Interviewer: A tryptophan sits in a helix of our target, sugar fermentation stimulation protein B, and a nanobody is modelled against it.

The target sequence: MESKLIDWHPADIIAGLRKKGTSMAAESRRNGLSSSTLANALTRPWPKGEVIIAKVLETDPWVIWPSRYHDPKTHAFIDRTRLMRSARRANSDTK

The starting nanobody: QVQLVESGGGMVQPGGSLRLSCAASGFTSFNPQSSWVRRAPGKGPEWVSVIVESINNVSYADSVEGRFTISRDNAKNTLYLQMNSLKPEDTALYYCARPQSLPLFKFRMYWGQGTQVTVSS

Folding the sequences together gives this model.
Amino acid sequence: MESKLIDWHPADIIAGLRKKGTSMAAESRRNGLSSSTLANALTRPWPKGEVIIAKVLETDPWVIWPSRYHDPKTHAFIDRTRLMRSARRANSDTK
Amino acid sequence: QVQLVESGGGMVQPGGSLRLSCAASGFTSFNPQSSWVRRAPGKGPEWVSVIVESINNVSYADSVEGRFTISRDNAKNTLYLQMNSLKPEDTALYYCARPQSLPLFKFRMYWGQGTQVTVSS
């Protein structure tokens, strides 16, 4: 196998939430979304949903989904804050 | 408070080996993602290797695959890069780097001051 970063399996994410005494649906509602909406982060890139889940799991989104936070060719860390308009102008790491 | 300190660089002939270390302190996360990044003379940064939690989840730049090995010792909060079969093109200032989350979906990339690796006859 090539040296590629491995994301958490969705089952491990769901189990992690249960170990914290909550669920995907409960966290979705707690964040003002429909019960099924937050689960979309498990199947497709969505920076806001990823941050919500990672916060409950007490880790960072790039630990759960490293493949979404690193360029597959250069391996450079991807600044996903450009996908969230309100954070872009405050990001001091851009030149 | 937050600090990354690289060491282990030096001068070595082609084909030689070096082991770089990066000691981390002041971070709130125990099991973070960490990277080795190098900057060769006149060039931009190149991500050499990334480790996510453990040696079972790592990546390498194509130029170093098979020659370099990233590892970490969580008890010492120290990141390592074992560099074998060194080539002149590996000459660079080597940094360790680690992202840290900030409020409002922001982050800051922390860098050490770097350790120089020079590979020449």
């Amino acid at each position: 196998m090539e040296s590629k970063l491995i994301d958490w399996h969705p089952a491990d994410i769901i189990a992690g939430l249960r170990k914290k005494g909550t669920s995907m649906a409960a966290e979705s509602r707690r964040n003002g979304l429909s019960s099924s909406t937050l689960a979309n982060a498990l199947t497709r890139p969505w920076p806001k949903g990823e941050v919500i889940i990672a916060k409950v799991l007490e880790t960072d989104p790039w630990v759960i989904w490293p493949s979404r936070y690193h360029d597959p060719k250069t391996h450079a860390f991807i600044d996903r804050t450009r996908l969230m308009r309100s954070a872009r102008r405050a990001n001091s790491d851009t030149k | 408070q937050v600090q990354l300190v690289e060491s282990g660089g030096g001068m070595v002939q082609p084909g030689g080996s070096l082991r770089l270390s990066c000691a981390a302190s002041g971070f709130t996360s125990f099991n973070p993602q960490s990277s080795w990044v190098r900057r060769a003379p006149g060039k931009g940064p190149e991500w050499v290797s990334v480790i996510v939690e453990s040696i079972n989840n790592v990546s390498y730049a194509d130029s170093v695959e098979g020659r370099f090995t990233i590892s970490r010792d969580n008890a010492k909060n120290t990141l390592y890069l074992q560099m074998n079969s060194l080539k002149p093109e590996d000459t660079a200032l080597y940094y360790c780097a680690r992202p840290q989350s900030l409020p409002l979906f922001k982050f800051r990339m922390y860098w050490g001051q770097g350790t120089q690796v020079t590979v020449s006859s």

How do they meet?

Designer: Every structure and outcome here is computed, and none is measured in an assay. Numbering runs sequentially along each chain, with no antibody scheme. That tryptophan is target W62, touched by binder Q33 in CDR1 and P99, S101 and F107 in CDR3. CDR2 covers target L5, I6, V63 and P66, while the binder's framework meets the target loop around H75.

Interviewer: The first step is V58K, in the binder's CDR2. Does it gain or lose affinity?

Designer: It loses a great deal of predicted affinity. The valine only grazes target S3, K4 and L5, yet the lysine variant has no reliable placement on the target. Such light contacts don't explain so large a loss.

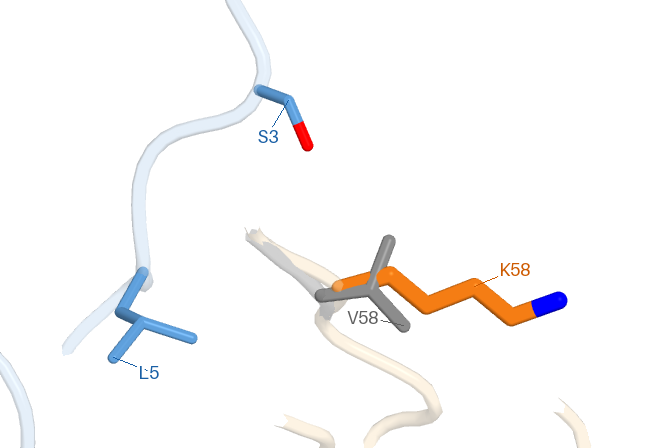
V58K overlaid on the earlier pose, with the old side chain gray, the new one orange, and target S3 and L5 blue. In every panel, a dashed line is a polar contact in that particular model; a bond that most other predictions lack is treated as absent in the text.

Interviewer: Consider F105S, in CDR3. Does it raise, lower or preserve binding?

Designer: It lowers predicted binding sharply. The phenylalanine rests against target V51 and M84, and with serine no convincing complex emerges. A small hydroxyl probably cannot cover that hydrophobic surface as the ring does.

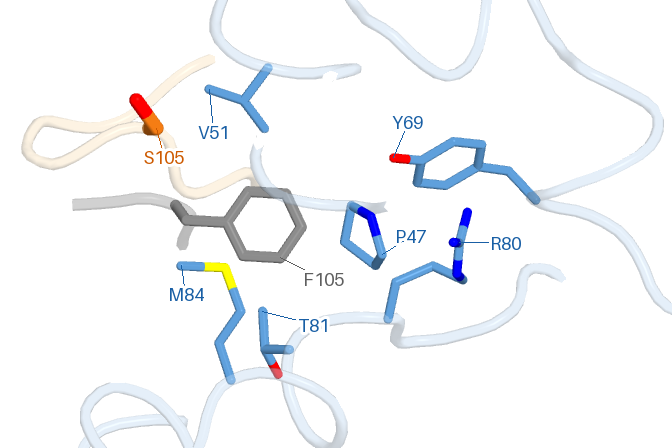
F105S overlaid on the earlier pose, near target V51, T81 and M84.

Interviewer: Does N57H/F107W, spanning CDR2 and CDR3, improve recognition?

Designer: No, modelled recognition is far worse, and the binding geometry becomes uncertain. Binder N57 lies against target L5 and I6 and hydrogen-bonds to the I6 backbone, while binder F107 contacts target W62, F77, D79 and T81. Either larger side chain might disrupt the fit, but this step cannot separate them.

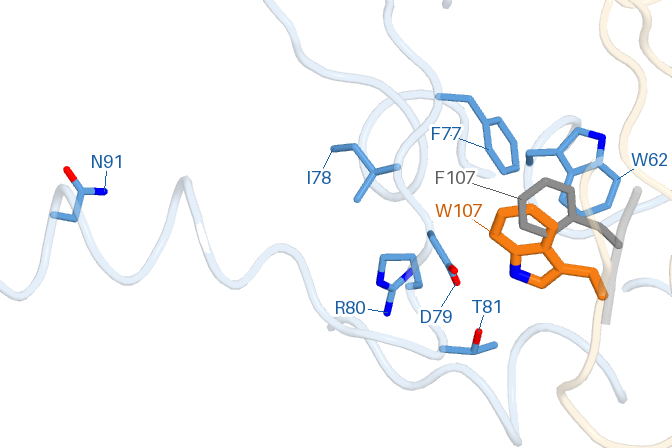
F107W among target W62, F77, D79 and T81.

Interviewer: Does V58T gain or lose affinity?

Designer: It is predicted to lose heavily, with no dependable pose. Threonine keeps valine's branched shape but trades a methyl for a hydroxyl. Valine's faint contact with target S3, K4 and L5 offers no clear reason why that should matter so much.

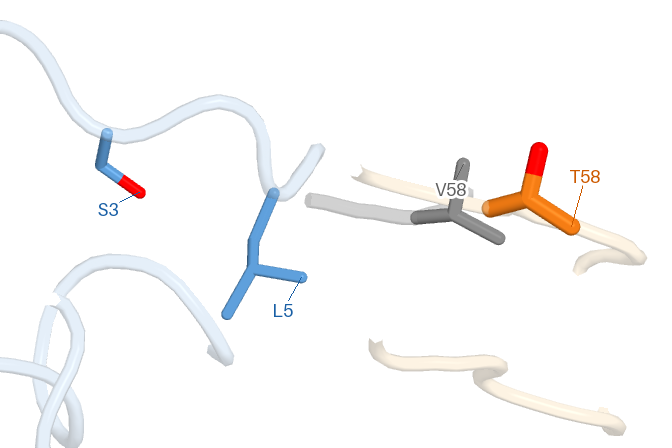
V58T beside target S3 and L5.

Interviewer: And what does V58L do to binding?

Designer: It greatly lowers computed binding, again leaving the placement unresolved. Leucine is hydrophobic too, so that property alone is insufficient. Since valine hardly reaches the target, I infer that its particular shape and chemistry support the conformation of CDR2.

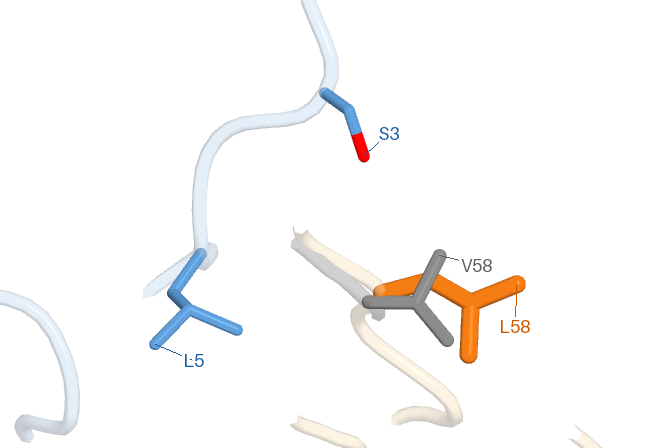
V58L overlaid on the earlier pose, beside target S3 and L5.

Interviewer: Does F107N confer better recognition?

Designer: No, predicted recognition worsens greatly. The phenylalanine leans on the aromatic target residues W62 and F77, whereas the asparagine variant finds no settled position. A polar amide is plausibly a poor partner for those rings, since burying it costs hydrogen bonds to water.

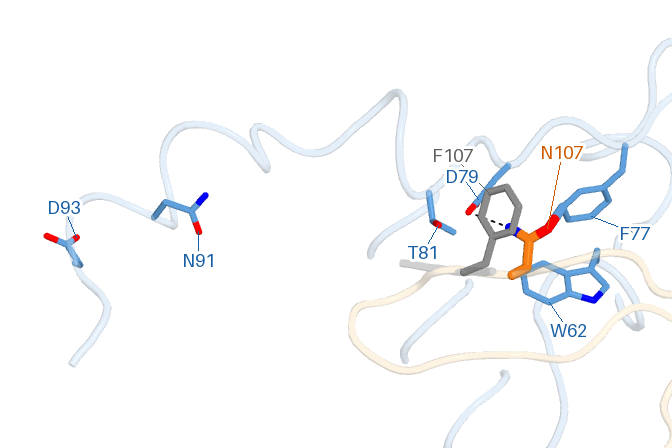
F107N near target W62, F77, D79 and T81.

Interviewer: Does F107I gain or lose affinity?

Designer: It gains predicted affinity and becomes the working design. Isoleucine keeps the contacts with target W62, F77 and D79, though not T81, and elsewhere binder S59 gains a hydrogen bond to target H75. A compact hydrophobic side chain may fit this patch more comfortably than a ring.

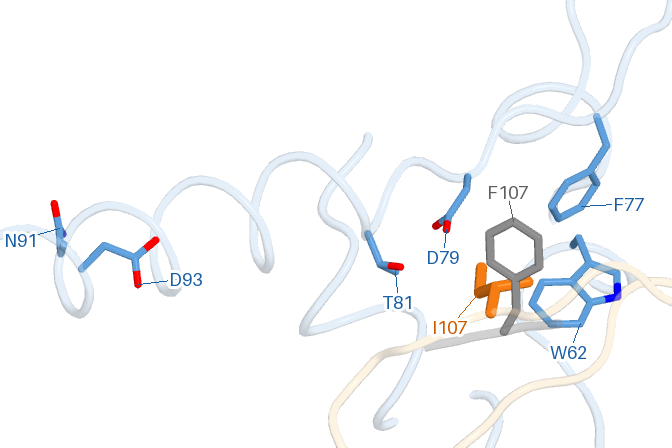
F107I among target W62, F77, D79 and T81.

Interviewer: Consider V50I/M109V, in CDR2 and CDR3. Does it raise, lower or preserve binding?

Designer: It lowers expected binding severely, and no trustworthy pose remains. In the working design, binder V50 touches target L5 and H70, and binder M109 touches target F77. Isoleucine could crowd the first site, or valine could fall short of the second, but neither replacement is isolated.

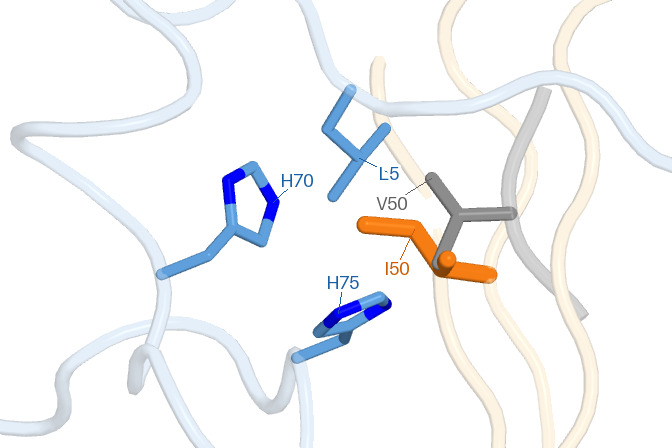
V50I beside target L5, H70 and H75.

Interviewer: Does S101D, in CDR3, improve recognition?

Designer: No, it is far worse in the prediction. The serine hydrogen-bonds to target D60, and the aspartate variant cannot be placed with confidence. Setting one negative charge beside another probably turns a favorable contact into repulsion.

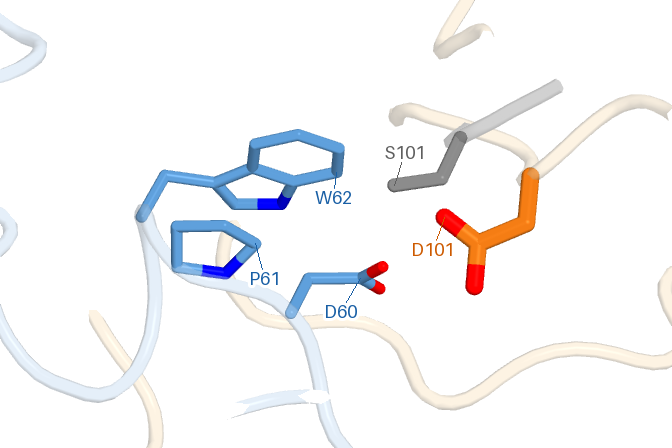
S101D overlaid on the earlier pose, near target D60, P61 and W62.

Interviewer: Does S29H/S101L, in CDR1 and CDR3, gain or lose affinity?

Designer: It gains modelled affinity, so both replacements join F107I in the working design. Binder L101 gives up serine's hydrogen bond to target D60 and settles against target V51 and W62. Binder position 29 has no consistent contact before or after. The new hydrophobic packing is a plausible explanation, but the gain belongs to the pair.

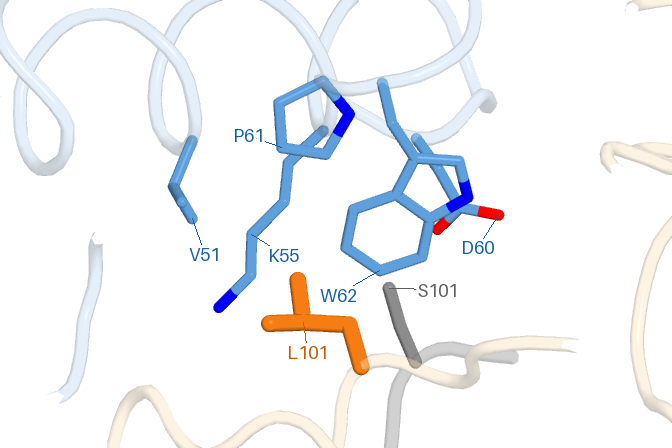
S101L among target V51, K55, D60 and W62.

Interviewer: Consider V58K on this working design. What happens to binding?

Designer: Predicted binding falls, though less drastically than in the first step. The lysine skims target S3, K4 and L5, much as valine skims K4 and L5. The contacts again leave the loss unexplained, and valine stays.

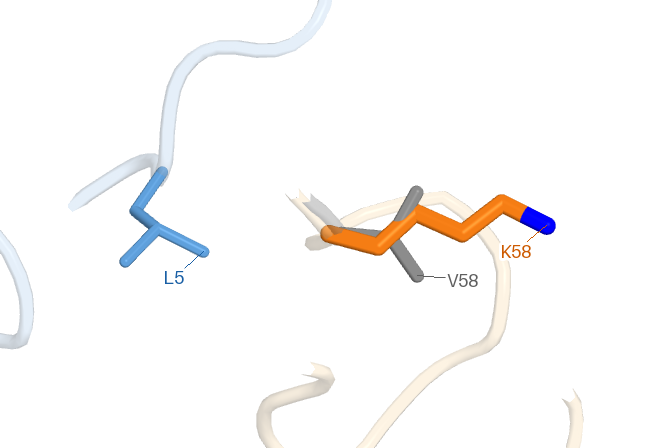
V58K beside target L5.

Interviewer: Does N57I improve recognition?

Designer: No, computed recognition is much worse. Isoleucine still touches target L5 but loses both the packing and the backbone hydrogen bond at I6. The nanobody shifts: its W47 leaves target H75 and F77, and its V50 leaves target H70. Binder H29 now meets target W62, and the backbone of binder N31 bonds to target D60 and W62, without making up the loss. The asparagine amide may be what holds CDR2 in register.

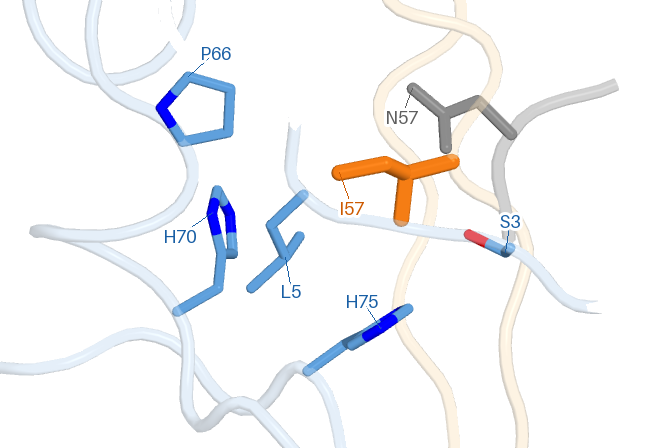
N57I with the old binder overlaid on the new pose, near target L5, P66, H70 and H75.

Interviewer: Does L101Q gain or lose affinity?

Designer: It loses predicted affinity by a wide margin. Glutamine keeps leucine's contact with target W62 but not with V51, and binder F105 loses touch with target K48. A polar tip seems a poor substitute for leucine's methyl groups against a valine.

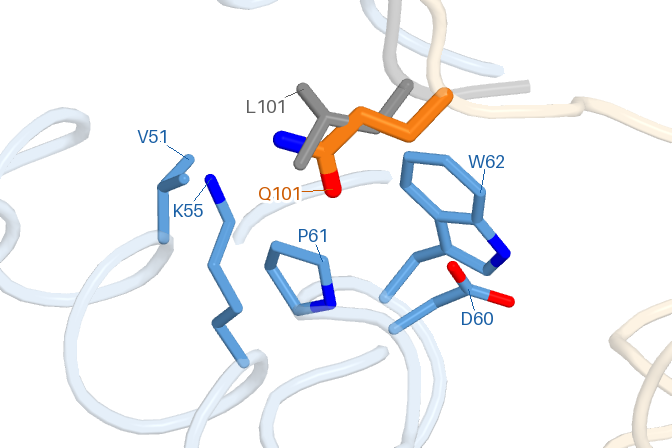
L101Q near target V51, K55, D60 and W62.

Interviewer: Take N57Y. Does it raise, lower or preserve binding?

Designer: It lowers modelled binding steeply, leaving no credible arrangement of the complex. Tyrosine can form hydrogen bonds, but its hydroxyl lies much farther out than asparagine's amide. It probably cannot reproduce the close fit to target L5 and the I6 backbone.

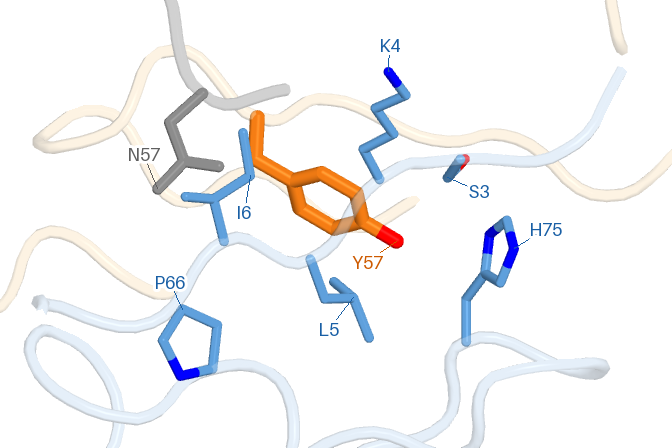
N57Y near target K4, L5, I6 and P66.

Interviewer: Does L101Y confer better recognition?

Designer: No, recognition is predicted to be far poorer. Leucine nestles against target V51 and W62, while the tyrosine variant has no well-defined pose. Its long, rigid ring may be too bulky for that space.

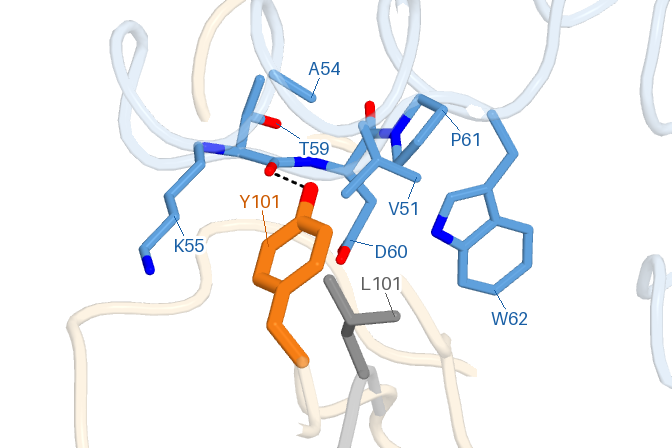
L101Y among target V51, A54, K55 and W62.

Interviewer: I107F restores the starting residue. Does it gain or lose affinity?

Designer: It loses computed affinity, so isoleucine stays. Both residues contact target W62, F77 and D79, but here only isoleucine reaches T81, and the reversal also costs binder F105 its contact with target P47. Earlier it is phenylalanine that reaches T81, so overall fit explains the preference more plausibly than that contact does.

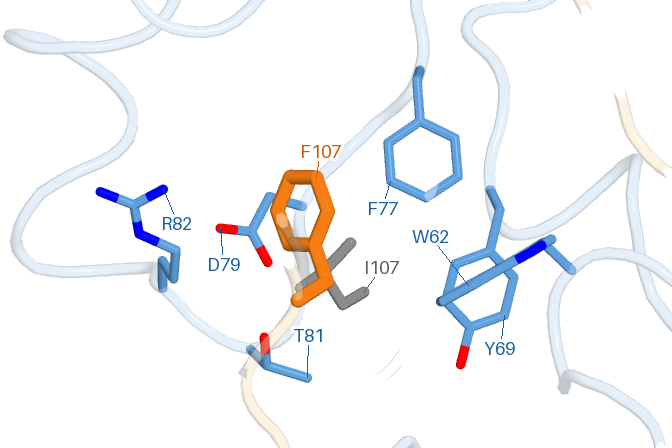
I107F among target W62, F77, D79 and T81.

Interviewer: Consider P32S, in CDR1. Does it raise, lower or preserve binding?

Designer: It raises predicted binding and is carried forward. Proline makes no lasting contact, whereas serine hydrogen-bonds to target D60 and W62. Binder H29 now lies against target E58 and T59 and bonds to the E58 backbone. In exchange, binder L101 loses target W62, and binder F105 loses target P47 and T81. Serine supplies hydrogen-bond donors that proline lacks, and may also free the loop to approach the target.

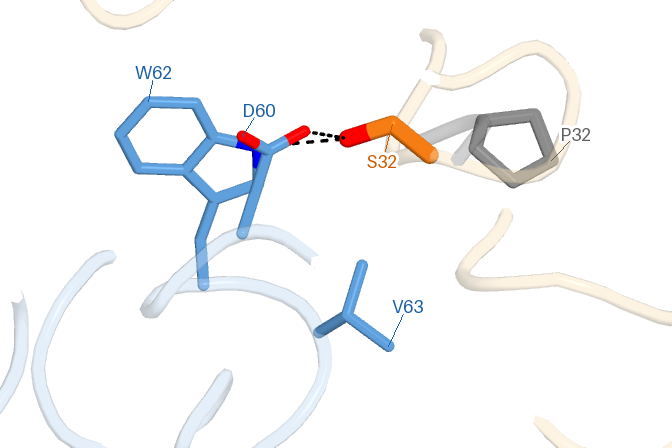
P32S beside target D60, W62 and V63.

Interviewer: Which design is best overall?

Designer: The one carrying S29H/P32S/S101L/F107I. It is predicted to bind far better than the starting nanobody, and its interface is modelled with confidence.

Its sequence: QVQLVESGGGMVQPGGSLRLSCAASGFTHFNSQSSWVRRAPGKGPEWVSVIVESINNVSYADSVEGRFTISRDNAKNTLYLQMNSLKPEDTALYYCARPQLLPLFKIRMYWGQGTQVTVSS

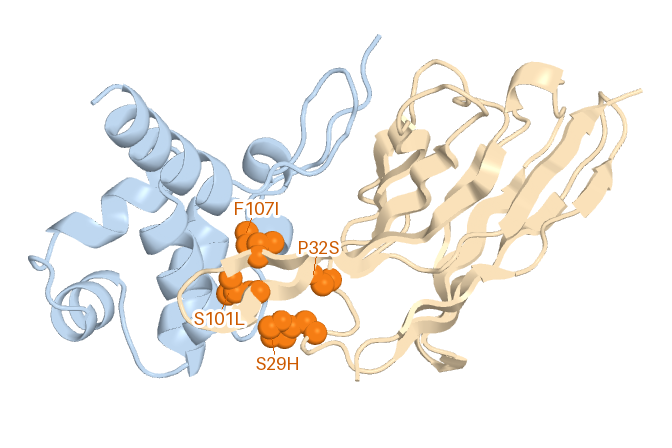
The whole final complex, with the target pale blue, the binder pale orange, and the side chains from S29H/P32S/S101L/F107I as orange spheres.

Interviewer: What does this target want from a binder?

Designer: The predictions favor well-fitted hydrophobic packing around target W62, F77 and V51, bordered by hydrogen bonds. In CDR3, that means isoleucine at 107 against W62 and F77, supported by binder P99 and M109, with leucine at 101 and phenylalanine at 105 covering target V51.

In CDR1 they favor a small hydrogen-bonding residue, serine at 32, facing target D60 and W62. Binder Q33 bonds to target H70, and binder H29 reaches target E58, though its own contribution is never isolated. In CDR2 they favor asparagine at 57 for the target's I6 backbone and valine at 58, while framework W47 and Y60 hold target H75.

They disfavor serine at binder position 105, asparagine or a return to phenylalanine at 107, and aspartate, glutamine or tyrosine at 101. V50I/M109V and N57H/F107W fare badly as pairs. Every replacement tried at 57 or 58 also costs predicted binding, and V58 shows that a residue can matter while scarcely meeting the target.